The surface at issue here is a stretch of beta strands, with neighbouring loops and a bit of helix, on the nucleoside diphosphate kinase regulator from Planctomycetota. It mixes aromatic and aliphatic side chains with prolines and charged groups, and the binder covering it is a nanobody.

The target sequence: MAAKKIQVTQVDHERLTRLIDSTRNVSTQDQAFLDKLRTELVRARIISSKRVKPDVVTMNSTIKLRDLDNGELHEYQLVYPQDADPENNKLSILAPVGTALLGFSVGDTVEWPVPAGLRHLKIEEIIYQPESAGDYTL

The starting nanobody: QVQLQESGGGLVQPGGSLRLSCAASGSISTFILMGWYRQPPGKQREWVATITSGGSTEYADSVKGRFAISRDNAKNTVYLQMNDLKPEDTAVYYCNALSPSINSWGQGTQVTVSS

Predicted structure:
Amino acid sequence: MAAKKIQVTQVDHERLTRLIDSTRNVSTQDQAFLDKLRTELVRARIISSKRVKPDVVTMNSTIKLRDLDNGELHEYQLVYPQDADPENNKLSILAPVGTALLGFSVGDTVEWPVPAGLRHLKIEEIIYQPESAGDYTL
Amino acid sequence: QVQLQESGGGLVQPGGSLRLSCAASGSISTFILMGWYRQPPGKQREWVATITSGGSTEYADSVKGRFAISRDNAKNTVYLQMNDLKPEDTAVYYCNALSPSINSWGQGTQVTVSS
Repeated sequence: MAAKKIQVTQVDHERLTRLIDSTRNVSTQDQAFLDKLRTELVRARIISSKRVKPDVVTMNSTIKLRDLDNGELHEYQLVYPQDADPENNKLSILAPVGTALLGFSVGDTVEWPVPAGLRHLKIEEIIYQPESAGDYTL
Repeated sequence: QVQLQESGGGLVQPGGSLRLSCAASGSISTFILMGWYRQPPGKQREWVATITSGGSTEYADSVKGRFAISRDNAKNTVYLQMNDLKPEDTAVYYCNALSPSINSWGQGTQVTVSS
């Protein structure tokens, strides 16, 4: 089955491409995540910040994720690595779940491979999307 | 970045009990999933038990009713109480802690069940 193309704003696409190109000296495991993100960005549907719909996960969005196995709800902000802060639920785009969220929409389910198997996280709500709030300079 | 260290393994007779501890070098409150896995001699690592941040627990069928997982956020520690141990429980036991940002494994502790 062909994977759905993610939607990425032009600004996020340019910044993420620069990030990937400038990231060096990473572990083999981290390189695999970078390669996956690069592949998704190459095939992504690019859209302007003023045209992206409010239900799309963009960089710096705050989202609620529901674990479909147990119904637990978790809140994260998807951020660039320099802003990552696990204690405050600021999830780096370079983290495995981070690379799975960008460009998906409310109602979509993403897969999270864990050692015990595969978990399913539903994007239940976008609490804050910079573009919808008019925050185009983040 | 968070380091995990297991302890409490050892040699025990069939029917005996052991309690494993997994101490974290930092707060465990940010991990969504913590769990225990084991690698029997010559076999692949297999899942044993998971505890979520909300306190939900799940167990592999082979240990259900005999093992109990728990967590103590104040001590940054996860436990595995193992009762009615059998020779097939012999393995190196590993602790795993997961969040969307972090996947950490411990170094392992040996459990040997033998007469």

Every structure and outcome here is computed, so better or worse refers to a predicted interface that no experiment has tested. Residues are numbered sequentially along each chain, rather than by an antibody scheme. A script chooses the edits, making each variant from the best design so far. At first that is the starting nanobody, which has no reliably predicted position on the target.

The first variant carries S101G in CDR3, the nanobody's third binding loop, and it scores below the start. Glycine removes a hydroxyl and makes the backbone more flexible. Neither version can be placed on the target with confidence, so there are no trustworthy contacts to explain the drop.

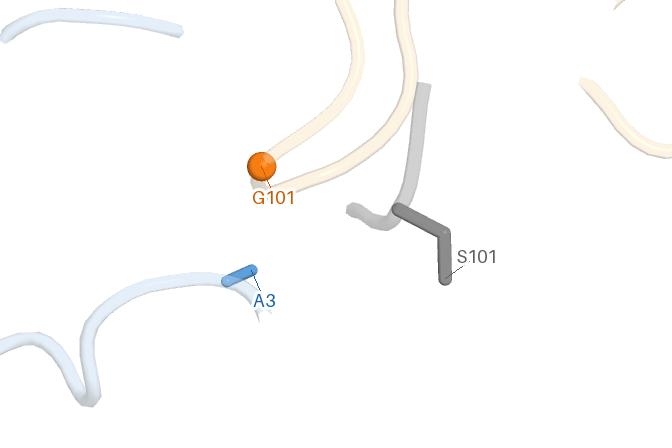
S101G near target A3, with the old binder laid onto the new pose, the old side chain in gray, the new residue in orange and the target in blue. Only one of the repeated predictions is pictured each time, with dashes for its possible hydrogen bonds; the text goes by what most predictions agree on, which may be fewer bonds.

S101W puts a large aromatic ring at the same position, and the predicted effect is negative. The pose remains uncertain. Neither shrinking nor enlarging this serine helps, and it stays.

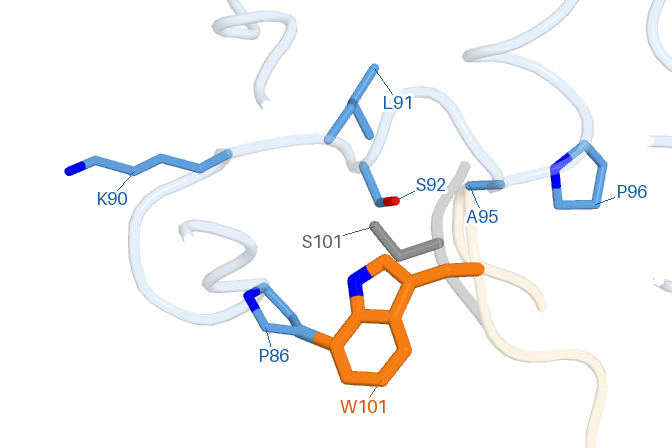
S101W with target residues including P86, K90, L91 and P96.

N96W and S99R together add bulk and a positive charge to CDR3. The pair is expected to hurt. With the nanobody still lacking a dependable placement, the loss cannot be traced to either edit.

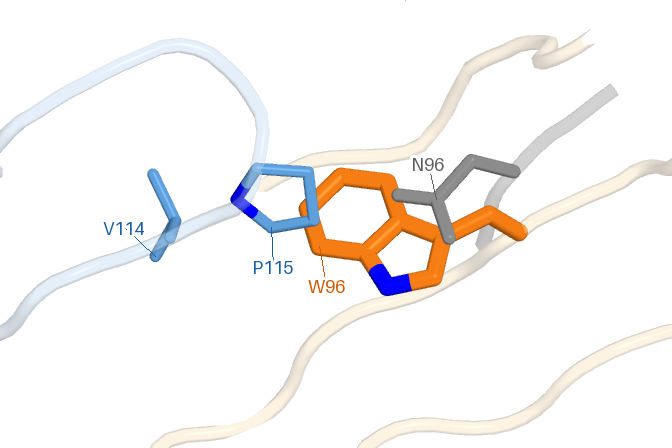
N96W beside target V114 and P115.

L98E, also in CDR3, is predicted to improve binding by a wide margin. A well-defined complex now emerges, in which the binder's E98 lies against target W112, V114 and P115. Glutamate is a surprising partner for such nonpolar residues. Its methylene groups may pack against them while its charged tip stays in water, but no salt bridge appears, and the contacts alone do not explain the size of the gain. L98E is carried forward.

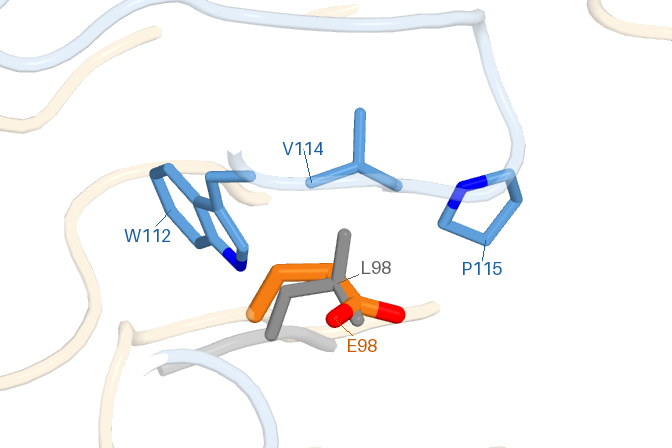
L98E with target W112, V114 and P115.

The next variant combines L33F in CDR1 with N96Y in CDR3, and scores far below the best design so far. Beforehand, binder L33 rests on target W112, V114 and R119, while binder N96 only grazes target P115. Afterwards, the pose is no longer reliable. The added rings may crowd the interface, though either edit could be responsible.

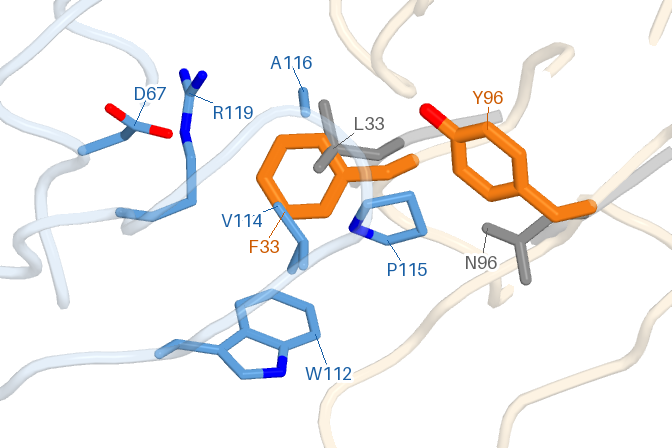
L33F and N96Y among target D67, W112, V114, P115, A116 and R119.

Pairing L33I with the CDR3 edit I102T has a positive predicted effect. I33 keeps the leucine's contacts with target W112, V114 and R119. Binder I102 had leaned on target P86, whereas T102 finds no consistent partner in this variant. Isoleucine's branching may fit better, or threonine may suit a partly exposed position, and the two cannot be separated here. Both edits are kept.

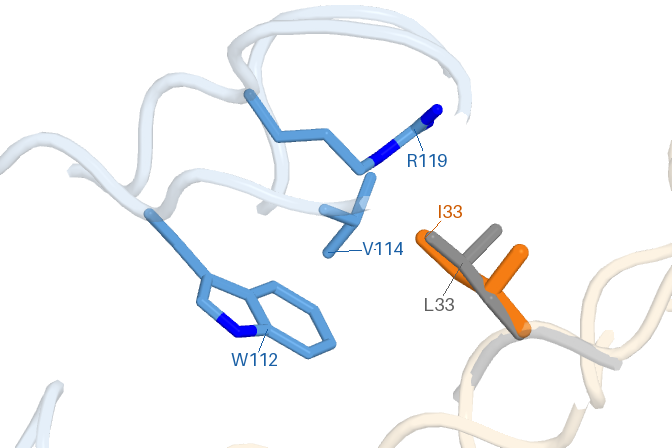
L33I with target W112, V114 and R119.

G54D in CDR2 and S99N in CDR3 are together predicted to destabilize the complex. D54 retains the glycine's backbone hydrogen bond to target E72 and adds packing against N70 and E72, but it also brings two negative charges close together. N99 brushes target Y76 as well as the W112 that serine skimmed. Elsewhere, binder T52 loses its hydrogen bond to target E72, and binder P100 comes off target L91. Charge repulsion is a plausible cause, although N99 may contribute.

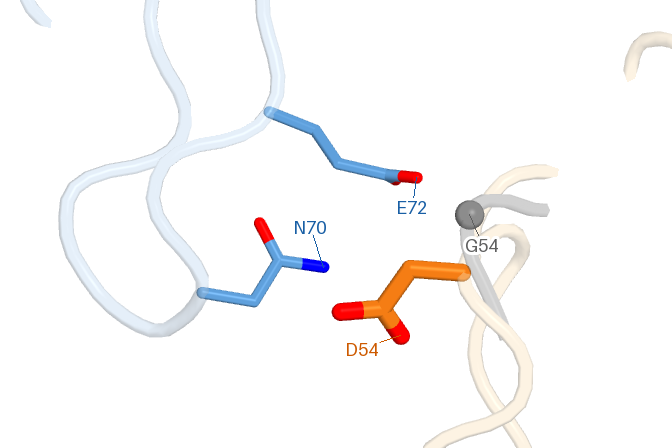
G54D next to target N70 and E72.

S99V with P100F changes adjacent CDR3 residues, and the predicted effect is strongly negative. In the best design so far, P100 nestles among target Y76, L91, V97 and W112, while S99 hardly reaches W112. The variant has no dependable pose. Proline both fills a nonpolar hollow and restrains the loop, so phenylalanine might be too large or leave the backbone too free. The valine could also be at fault.

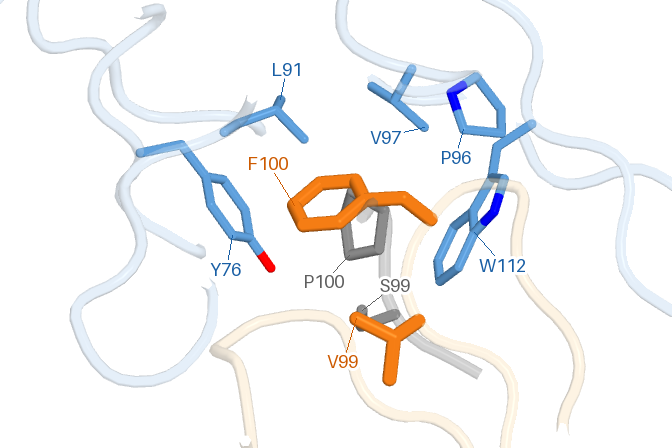
P100F and S99V, with the variant laid onto the earlier design's pose, near target Y76, L91, P96, V97 and W112.

Next come N96I and E98Q, which are expected to hurt a great deal. I96 makes fuller contact with target P115 than asparagine did, and Q98 keeps V114 and P115 but lets go of W112. Binder I33 loses target V114, and the framework residue Y37 loses both its packing on target A116 and its hydrogen bond to that residue's backbone. A new salt bridge from binder E58 to target R119 does not make up the difference. Such scattered changes suggest that the whole nanobody shifts.

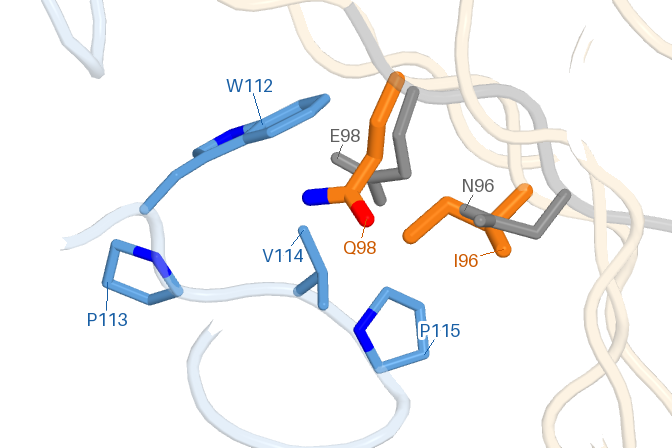
E98Q and N96I along target W112, P113, V114 and P115.

A variant with S53N in CDR2 and S99T in CDR3 scores below the best design so far. N53 gives up the serine's faint contacts with target E72 and H74, while T99 skims W112 much as before. CDR1 also rearranges: binder F31 settles onto target D67, H74 and Y76, as binder T30 leaves target E87 and binder I32 leaves target H74 and W112. Even modest substitutions can apparently disturb a neighbouring loop.

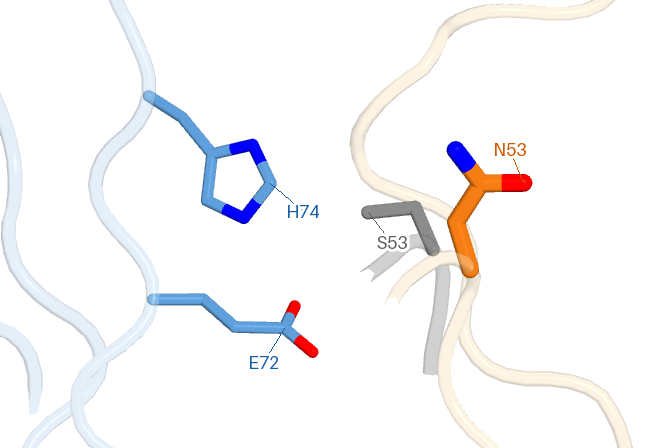
S53N near target E72 and H74.

I33T on its own is predicted to impair binding. Isoleucine spans target W112, V114 and R119, but threonine reaches only R119. Both side chains branch close to the backbone, so the likely cost is the nonpolar surface lost with the smaller, more polar threonine.

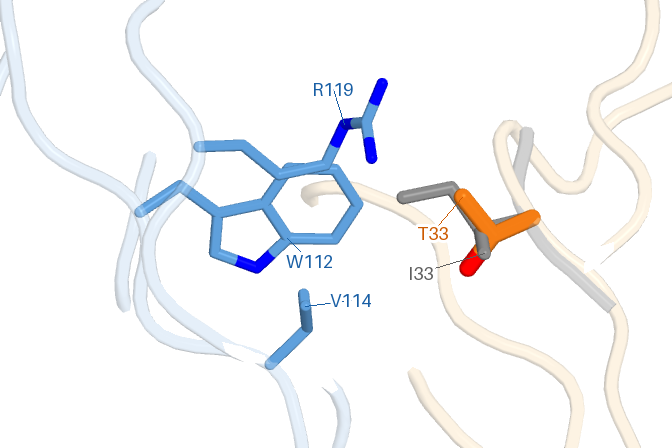
I33T with target W112, V114 and R119.

T30Q, in CDR1, is expected to help. Threonine contacts target E87, and glutamine keeps that contact while extending to P86. A longer, uncharged polar side chain seems suited to this target loop, where it can add packing and still meet water. T30Q joins the best design so far.

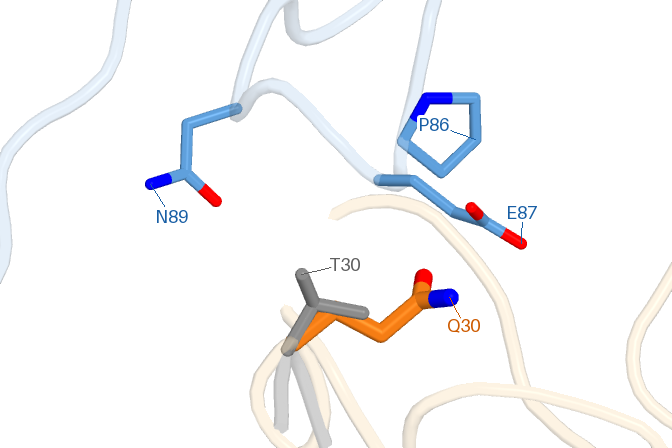
T30Q beside target P86, E87 and N89.

One position earlier, S29H leaves predicted binding essentially unchanged. Neither serine nor histidine holds a lasting contact with the target, which fits the neutral result. The serine stays.

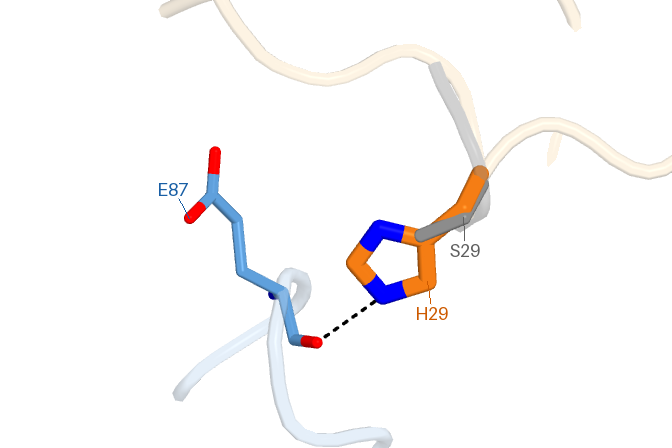
S29H shown with target E87.

I32P in CDR1 and T52S in CDR2 are together predicted to stabilize the complex. P32 sits against target H74 and W112 as isoleucine did, and S52 preserves the hydrogen bond to target E72. Binder I33 actually loses its contact with target V114, so the contacts offer no clear reason for the gain. Proline may hold CDR1 in a useful shape, but neither edit is tested alone. Both are carried forward.

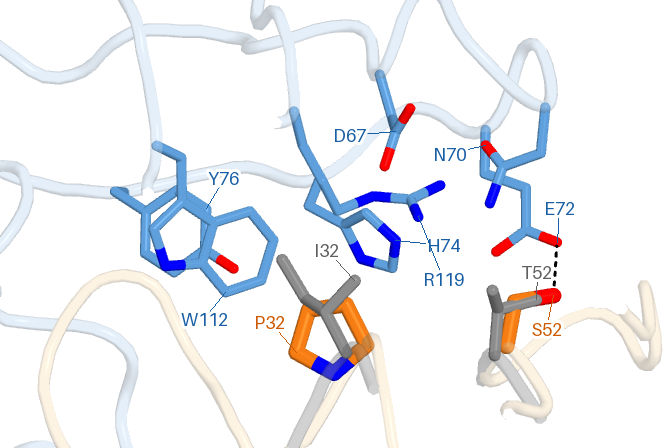
I32P and T52S with target residues including E72, H74, Y76 and W112.

I33W scores far below this updated design. Tryptophan keeps target R119 and gains packing and a hydrogen bond with D67, but it gives up W112. Binder P32 also loses target W112, and binder S101 and T102, which by now both rest on target P86, come away from it. The large ring probably displaces its neighbours, at a cost that a new hydrogen bond cannot repay.

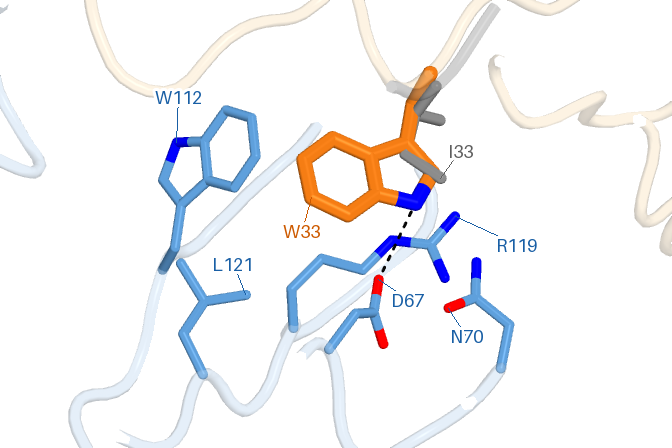
I33W among target D67, N70, W112, R119 and L121.

For S99M, the predicted effect is strongly negative. Serine lightly touches target W112, whereas methionine reaches over to target P86. Binder S101, in turn, moves from P86 to target L91. The longer side chain seems to take its neighbour's place and change how CDR3 sits.

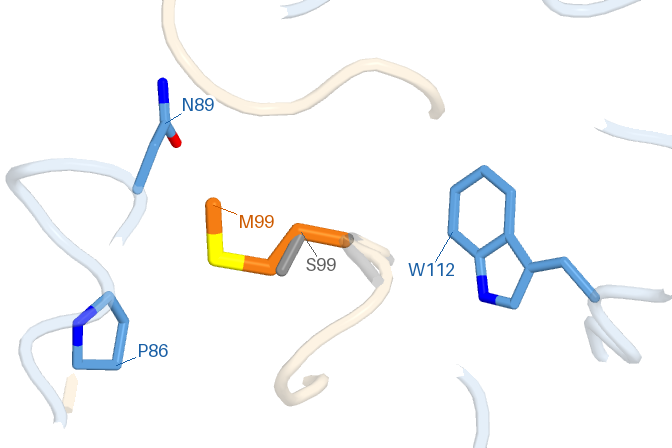
S99M with target P86, N89 and W112.

S52N is predicted to impair binding severely. Asparagine still lies against target E72, but the serine's hydrogen bond is gone. Over in CDR3, binder P100 loses target L91, and binder S101 trades target P86 for L91. Since threonine and serine both form the bond to E72, a hydroxyl close to the backbone appears to offer a geometry that the longer amide does not.

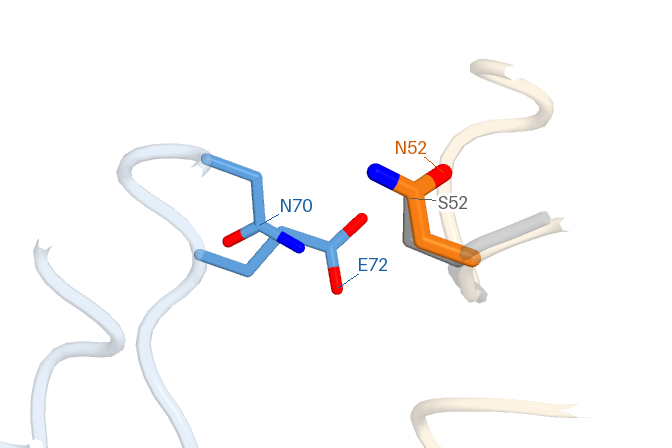
S52N next to target N70 and E72.

The best design overall carries T30Q, I32P, L33I, T52S, L98E and I102T. It scores far above the start, and its interface is predicted with confidence.

Its sequence: QVQLQESGGGLVQPGGSLRLSCAASGSISQFPIMGWYRQPPGKQREWVATISSGGSTEYADSVKGRFAISRDNAKNTVYLQMNDLKPEDTAVYYCNAESPSTNSWGQGTQVTVSS

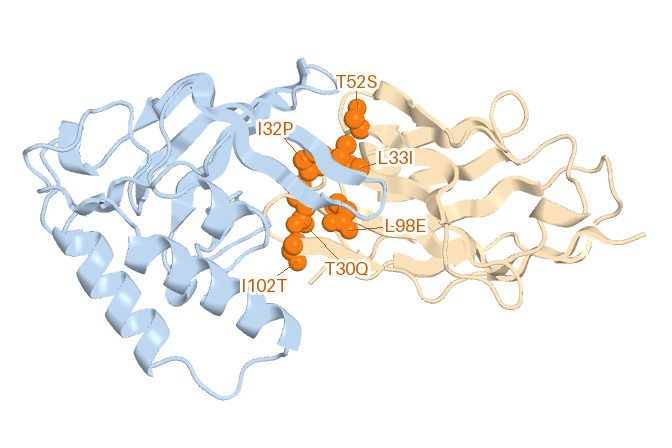
The whole final complex, with the target in pale blue, the binder in pale orange and the side chains that differ from the start as orange spheres.

The predictions favor a binder that surrounds target W112 with compact or medium-sized side chains, here P32, I33, E98 and P100. Glutamate at 98, lying along target W112, V114 and P115, has the strongest support from a single edit. Position 33 does best with a medium aliphatic residue, since threonine and tryptophan each score lower than isoleucine. Proline at 100 fits among target Y76, L91, V97 and W112, although its only replacement comes paired with another edit.

Around that centre, the modelled complex uses small CDR2 residues, S52, S53 and G54, to hydrogen bond with target E72. Polar residues meet the target's nearby loop, with Q30 ending up on E87, and S101 and T102 on P86. The framework takes part too: binder Y37, W47 and W105 cover target P115 and A116 with aromatic rings, and Y37 bonds to the A116 backbone.

The predictions argue against a bulky ring at binder position 33, asparagine in place of the hydroxyl at 52 and, more tentatively, a negative charge at 54 beside target E72. Every variant that replaces binder N96 or enlarges S99 also scores lower, though only S99M isolates the effect. On this surface they favor keeping those lightly engaged residues small and polar, and preserving the fit around W112 and E72 over adding bulk to reach new contacts.